User: Here is the target, a MoaD/ThiS family protein from a Desulfurococcaceae archaeon: MVVVRLHGVLKEEVGLKELEVDGANLGEVLQKLPDKAREILRKYSKYLVFLVSGRVVYDTGTPLKPEDVVDVTLFVGGGST

And here is the starting nanobody: QVQLVETGGGLVQAGGSLRLSCAASGNTDNILVGGWFRQAPGKQRELVAAIYSNGHIQYADSVKGRFTISRDNTKGSVYLQMNSLKPEDTAVYYCAALALSGSRYAREYWGRGTQVTVSS

This is the structural model for those sequences.
């Protein structure tokens, strides 16, 4: 199980800070998120920044291990300064 | 903490060029993404261009092919070369950075903005 953490407005709109999902890569993990989380991430898709254990990634094929943490945040200028 | 200072804005005729510069200072070693946003009067702020720490570059569709983002890794400066400017590019341009805060959290830092005005 990989831990997915949502930050800022993503956390607020989804209503959850953390989610656990199975997946061998970033794309699989994102596809297995609950429907509400997937809807919100799609809404902000142009602005998403993914971190895998502290490293920025952009490729959905990025492999994940069970100890990895995926942080999802925004680079959107959405009022957090 | 990261401080960002924009320079290079101004008034230019359509078809002209401007180069924006963003100087970053403070704790810049943890910057993950640097880039430019813009906000025109009555419109929402939008991403113009971003450059990731791993070299990945992203542009808004409306500026692709006309604008070029670059980074001086030695100085931590980020630049936006704006060519073939159109009146619709008129906006306040903000330099922004996403930086790690602690081990797993990221925070946005913003400059004060620089006005770019493109006259027809």

Which part of the target is in play?

Model: The site spans strand residues Arg5, His7, Val49, Leu51, Asp71, Thr73 and Leu74, helix residue Lys11, and loop residues Val56, Tyr58 and Phe75 through Gly78. Numbering is sequential along each chain, with no antibody scheme. All structures and binding effects here are computed, not measured. The starting nanobody, which has no reliable pose, is the first parent, meaning the best design so far.

User: What do Val33Arg in CDR1 and Arg104Asn in CDR3 do?

Model: The pair is predicted to weaken binding. It removes a positive charge from one loop and adds one to another. Neither version docks convincingly, so no contacts explain the decline, and the parent stays.

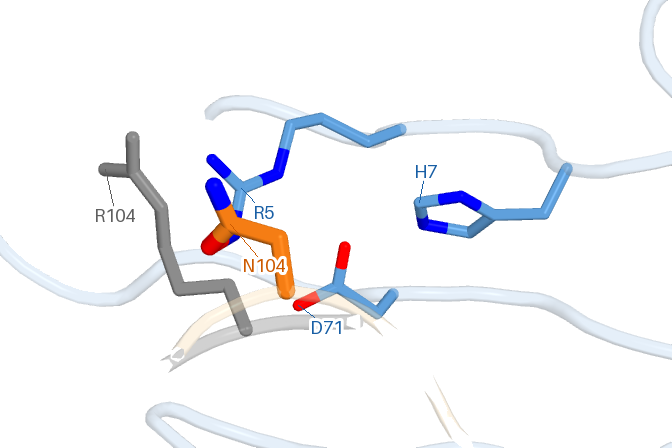
Arg104Asn near the target's Arg5, His7 and Asp71, with the old side chain gray, the new one orange and target residues blue. These views use one predicted model apiece and draw its polar contacts as dashes; some don't hold up in repeat predictions, and the text doesn't count them.

User: What about Asn30Gly, Leu100Trp, Tyr105Glu and Glu108Gln?

Model: Predicted affinity rises, and this variant becomes the parent. A defined pose appears. In CDR3, Trp100 lies against the target's Leu51, Gly54 and Asp71 and hydrogen-bonds to the Gly54 backbone. Gln108 rests on target Phe75 and bonds to the Val76 backbone. Glu105 only grazes target His7, and Gly30 makes no lasting contact. The broad indole and the neutral amide are plausible anchors, though the edits share the credit.

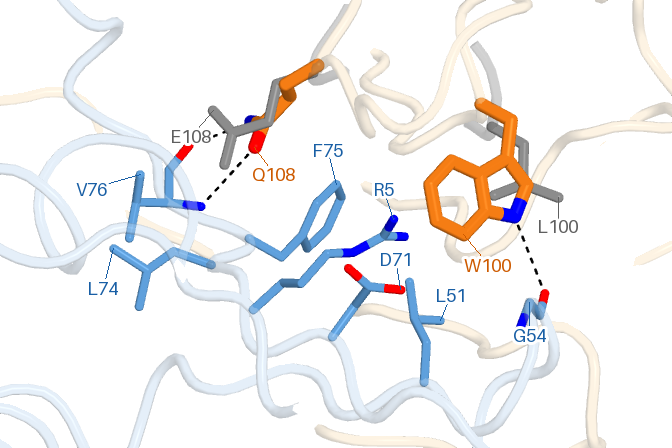
Glu108Gln and Leu100Trp with the target's Leu51, Gly54, Asp71, Phe75 and Val76.

User: And Asn54Asp in CDR2?

Model: Predicted affinity is essentially unchanged, so the parent stays. Asn54 skims the target's Val56, Val57 and Tyr58, whereas Asp54 packs and hydrogen-bonds with Tyr58. The binder's Ala106 also gains a backbone bond to target His7. These additions bring no clear benefit here.

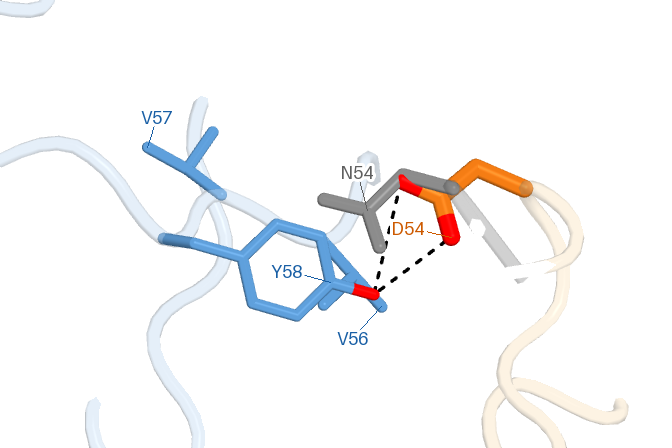
Asn54Asp beside the target's Val56, Val57 and Tyr58.

User: How do Leu32Ile, Gly34Phe, Ser53Tyr and Leu98Ile fare?

Model: They are disfavored by the calculation and dropped. Ile32 keeps target Leu51 but loses Val56, Ile98 trades target Val49 for Thr73 while keeping Phe75, and Phe34 hardly reaches Phe75 despite its size. Tyr53 gains packing and a backbone bond at target Val56, and binder Asn54 bonds to Tyr58. The lost hydrophobic contacts may outweigh these gains, but no edit is isolated.

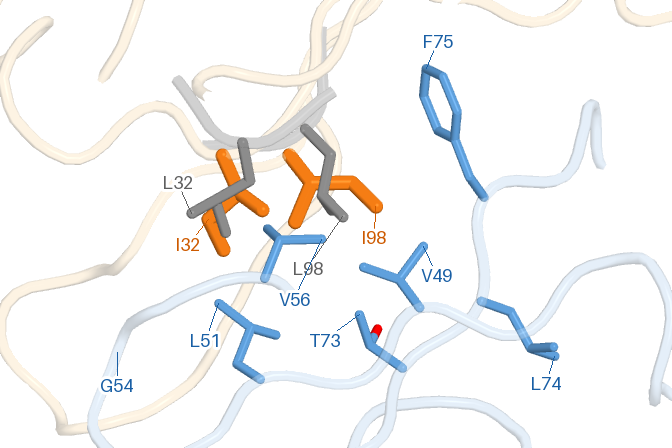
Leu98Ile and Leu32Ile with the target's Val49, Leu51, Val56, Thr73 and Phe75.

User: What happens with Tyr52Arg, Asn54Arg, His56Arg and Ala97Pro?

Model: Predicted affinity falls sharply, and the pose becomes unreliable. In the parent, which stays, Tyr52 sits on target Val56 and His56 on target Tyr58, while Asn54 and Ala97 are peripheral. Clustered arginines may suit that largely nonpolar patch poorly, and proline could distort the base of CDR3.

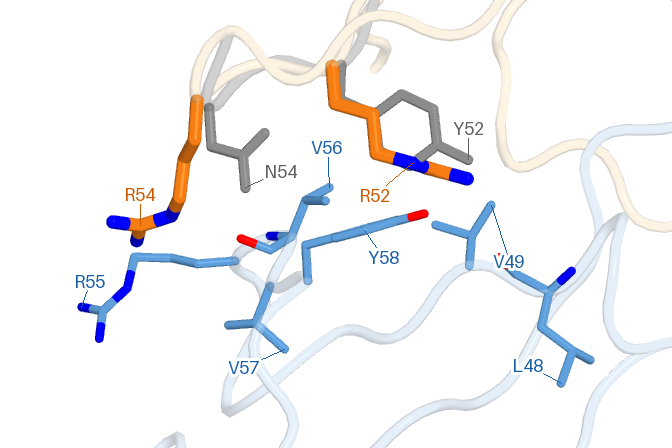
Asn54Arg and Tyr52Arg, laid onto the parent's pose, near the target's Arg55, Val56 and Tyr58.

User: What does Ala106Leu do alone?

Model: It is predicted to strengthen binding and is carried forward. Alanine's methyl only brushes the target's His7 and Thr73, while leucine packs against both. The longer nonpolar side chain probably fills a gap over these strand residues.

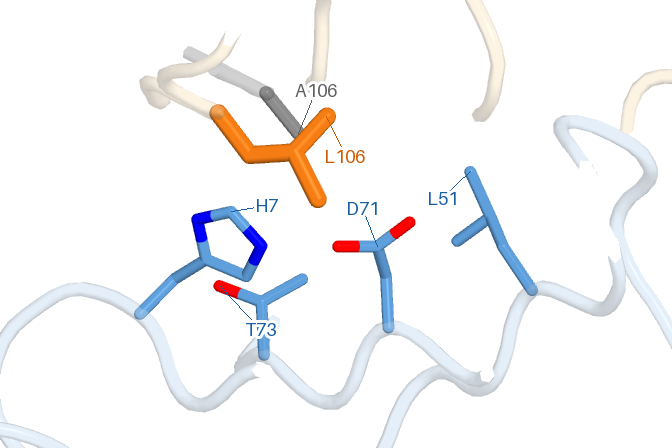
Ala106Leu with the target's His7, Leu51, Asp71 and Thr73.

User: And Leu106Tyr with Gln108Phe?

Model: This variant scores far below the parent and is set aside. With no dependable pose, its contacts are unknown. Tyrosine may fit poorly where leucine meets target His7 and Thr73, and phenylalanine's ring cannot replace glutamine's hydrogen bond to the target's Val76 backbone.

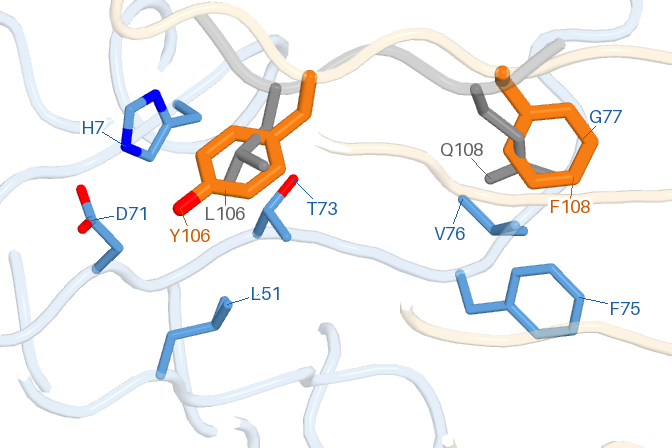
Leu106Tyr and Gln108Phe near the target's His7, Thr73, Phe75 and Val76.

User: How about Asn54Asp with Trp100Leu?

Model: Together they are expected to hurt badly, so neither is kept. Trp100 covers the target's Leu51 and Asp71, but Leu100 merely grazes target Gly54. Binder position 54 exchanges a backbone bond to target Val56 for packing on Tyr58. Since Asn54Asp was neutral earlier, losing the indole's broad surface is the likelier cause.

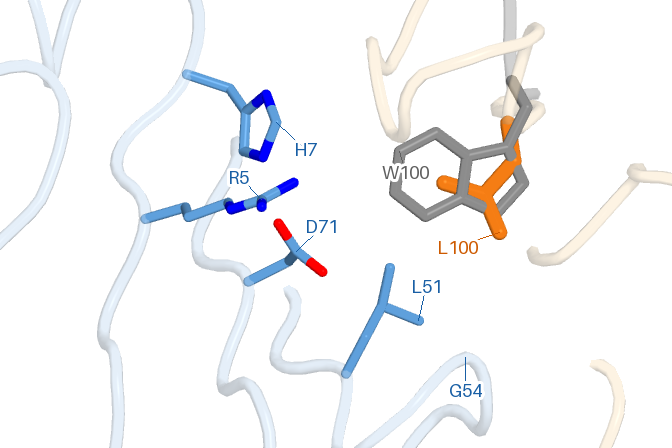
Trp100Leu with the target's Leu51, Gly54 and Asp71.

User: What about Leu106Ala and Gln108Glu?

Model: The calculation strongly disfavors them, and the parent stays. Ala106 gives up the snug fit on target His7 and Thr73, and binder Trp110 loses target Val76. Yet Glu108 keeps Phe75 and bonds to the target backbone from Val76 through Gly78, while binder Arg45 bonds to Gly77. The extra bonds may not repay the lost packing or the cost of partly burying a charge.

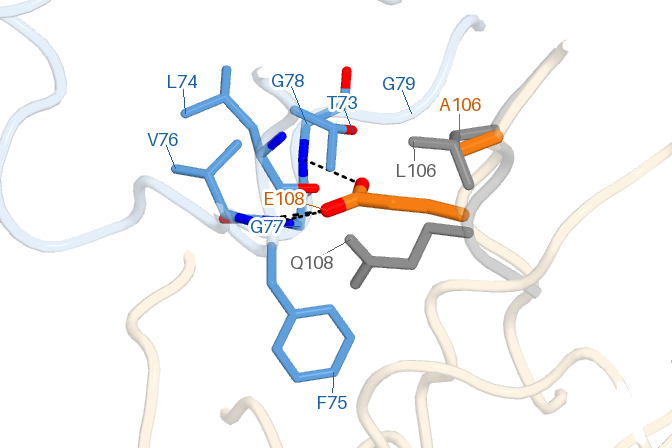
Gln108Glu and Leu106Ala with the target's Thr73, Phe75, Val76, Gly77 and Gly78.

User: What does Leu98Phe do?

Model: It is predicted to weaken binding greatly and is discarded. Leu98 nestles among the target's Val49, Thr73 and Phe75, and with phenylalanine no trustworthy pose remains. As the only edit, it suggests this space cannot take a rigid ring.

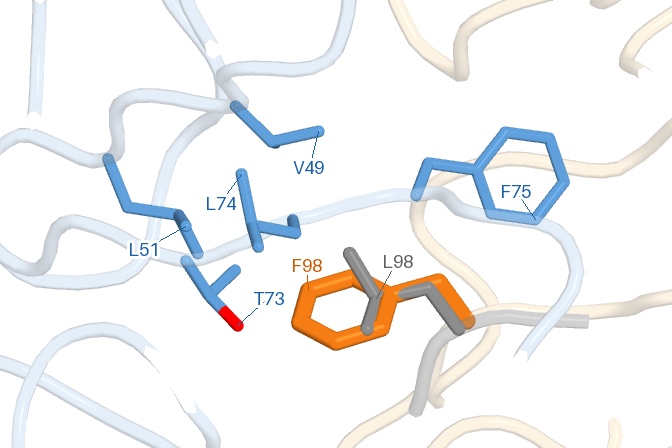
Leu98Phe among the target's Val49, Leu51, Thr73 and Phe75.

User: And Leu32Tyr, Gly35Ser, Leu106Trp and Gln108Asn?

Model: Predicted affinity falls steeply, the docking becomes uncertain, and the parent stays. Large rings replace the leucines lying on target Leu51 and Val56 and on His7 and Thr73. The shorter Asn108 may miss the Val76 backbone, and Ser35 adds a side chain near target Phe75. Any of these could contribute.

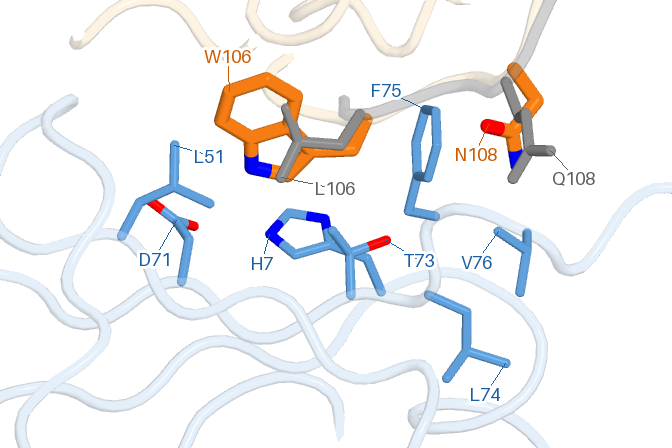
Leu106Trp and Gln108Asn near the target's His7, Thr73, Phe75 and Val76.

User: How do Leu32Glu and Leu98Met compare?

Model: They score below the parent and are dropped. Glu32 still meets the target's Leu51 and Val56, and Met98 adds Leu51 to leucine's partners, so lost contacts don't explain it. A carboxylate against nonpolar side chains may be costly, as may ordering a flexible methionine.

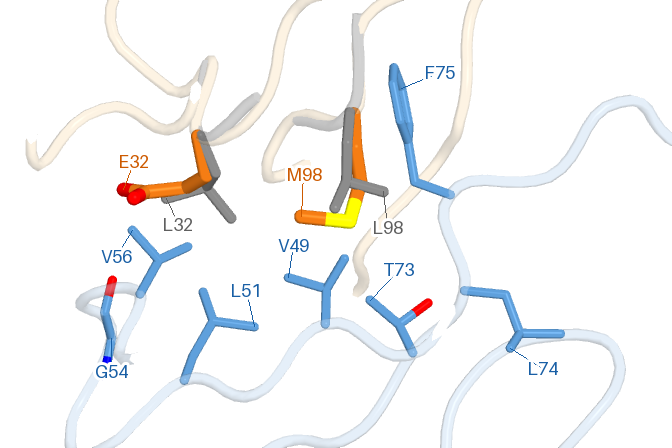
Leu98Met and Leu32Glu with the target's Val49, Leu51, Val56, Thr73 and Phe75.

User: What about Ala96Trp?

Model: It is expected to hurt severely and is not kept. Ala96, at the base of CDR3, lies directly against target Phe75, and the tryptophan variant has no settled pose. The indole probably takes up the room that Phe75 needs.

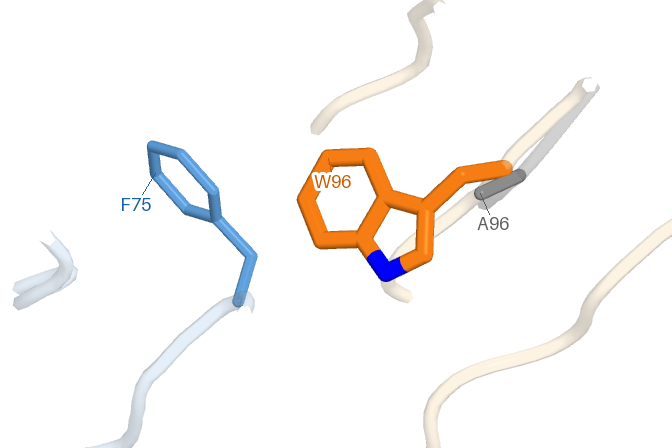
Ala96Trp beside the target's Phe75.

User: What does Asn54Asp do alone on the current parent?

Model: Here it is favored by the calculation and joins the parent. Asp54 replaces a bond to the target's Val56 backbone with packing and a hydrogen bond at Tyr58, whose hydroxyl is a natural partner for a carboxylate. Binder Tyr52 also reaches Tyr58, while Leu32 leaves Val56. The edit was neutral before Leu106 arrived, so its value seems to depend on context. This also points to Trp100Leu as the harmful half of that earlier pair.

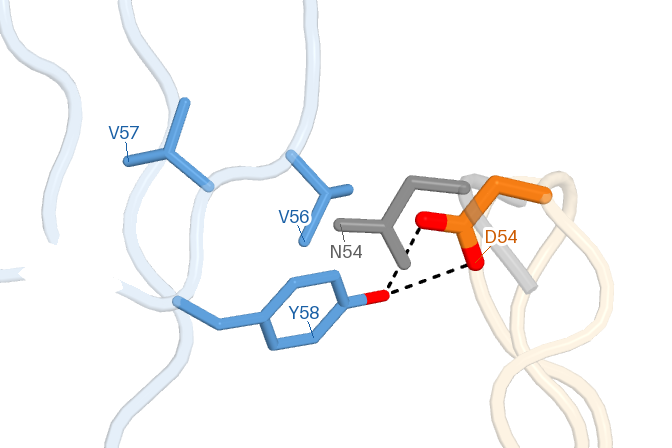
Asn54Asp with the target's Val56, Val57 and Tyr58.

User: And Leu32Ser with Gly34Met?

Model: The pair is predicted to weaken binding, so the parent stays. Ser32 barely reaches target Leu51, where leucine packs, and Met34 remains marginal to target Phe75. Binder Trp100 picks up His7, but the loss of nonpolar cover on Leu51 may matter more.

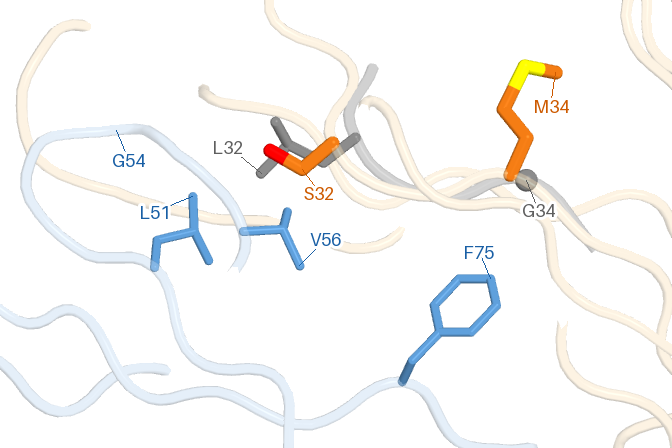
Leu32Ser and Gly34Met near the target's Leu51, Val56 and Phe75.

User: What do Gly34Thr and Leu98Val do?

Model: Predicted affinity rises, and both are carried forward. The contacts don't show why: Thr34 grazes target Phe75 just as glycine does, and Val98 keeps Phe75 but loses Val49 and Thr73. These compact, beta-branched residues might steady the strands beneath the binder's loops, though their effects can't be separated.

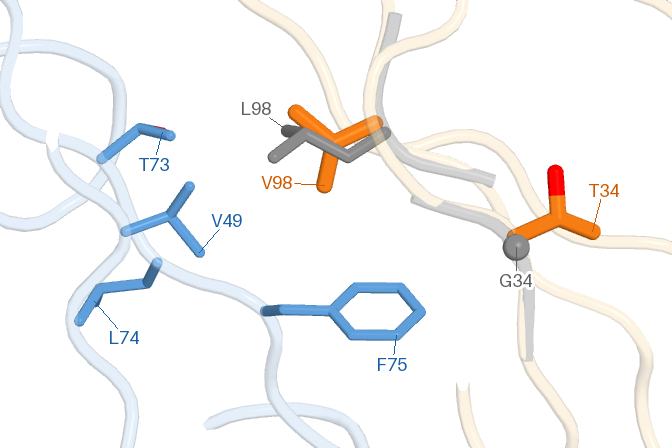
Leu98Val and Gly34Thr with the target's Val49, Thr73 and Phe75.

User: How about Leu32Val and Arg104Gly?

Model: This variant scores above the parent and replaces it. Val32 preserves the packing on target Leu51. Gly104 removes a positive side chain that skirted target Arg5 and His7. Elsewhere, binder Glu105 forms a salt bridge with target Lys11 and Trp100 packs on His7, while Leu106 loses Leu51. Less repulsion or a more pliable CDR3 could be responsible, but neither edit is tested alone.

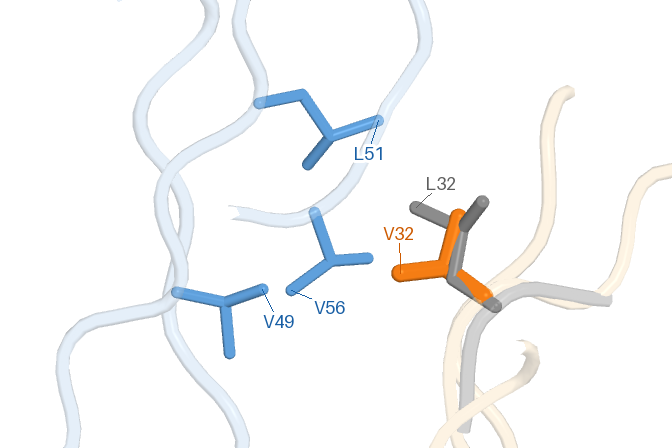
Leu32Val with the target's Val49, Leu51 and Val56.

User: And Ala50Val, Ser53Ala, Ala96Asp and Gln108Tyr?

Model: They are expected to hurt, and the parent stays. Val50, Asp96 and Tyr108 all keep contact with target Phe75, while Ala53 loses serine's faint touch on Val56. Asp96 bonds to the target's Gly78 backbone. Tyr108 spreads over Gly77 and Gly78, moving its backbone bond from Val76 to Gly77, and binder Trp110 shifts from Gly77 to Gly78. Crowding or a buried charge beside Phe75 may offset the added contacts.

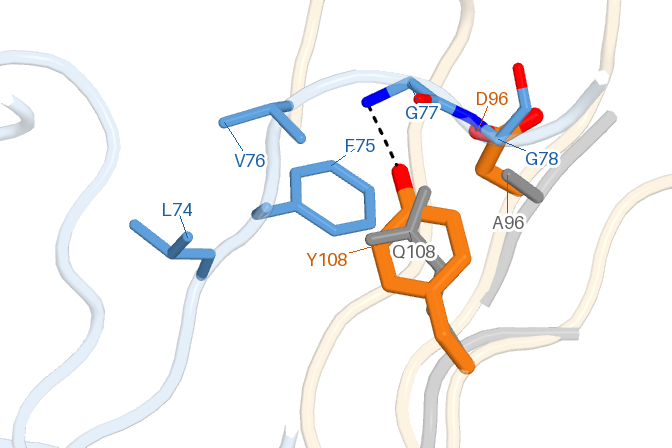
Gln108Tyr and Ala96Asp with the target's Phe75, Val76, Gly77 and Gly78.

User: Which design is best overall?

Model: The variant that added Leu32Val and Arg104Gly, which also carries Asn30Gly, Gly34Thr, Asn54Asp, Leu98Val, Leu100Trp, Tyr105Glu, Ala106Leu and Glu108Gln. It is predicted to bind far better than the start, with a confidently modelled interface.

Its sequence is: QVQLVETGGGLVQAGGSLRLSCAASGNTDGIVVTGWFRQAPGKQRELVAAIYSDGHIQYADSVKGRFTISRDNTKGSVYLQMNSLKPEDTAVYYCAAVAWSGSGELRQYWGRGTQVTVSS

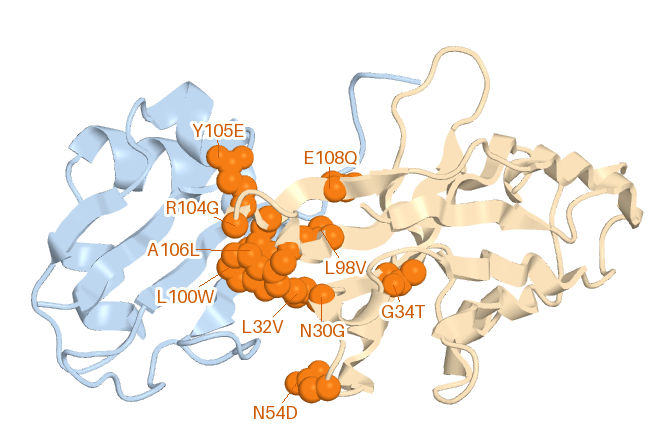
The whole final complex, with the target pale blue, the binder pale orange and side chains that differ from the start as orange spheres.

User: So what does this target want from a binder?

Model: The predictions favor a close, mostly nonpolar cradle for target Phe75, built from the binder's Val33, Phe37, Leu47, Ala50, Ala96, Val98 and Gln108. They favor compact side chains at 96 and 98, and a neutral amide at 108 that reaches the target's Val76 backbone. Framework residues Phe37, Arg45 and Trp110 cover target Gly77.

Across the target's strands, they favor a broad aromatic at binder position 100 over His7, Leu51 and Asp71, leucine at 106 against His7 and Thr73, and a modest aliphatic residue at 32 on Leu51. Acidic residues fit at the edges, with binder Asp54 joining Tyr52 and His56 at target Tyr58, and Glu105 pairing with target Lys11.

The predictions argue against large rings at binder positions 96 and 98 and against shrinking 100 or 106. With less certainty, because those edits came in groups, they also disfavor aromatics at 106 or 108, polar residues at 32, clustered arginines in CDR2 and acids beside target Phe75. Extra hydrogen bonds alone are a poor guide to predicted affinity at this site.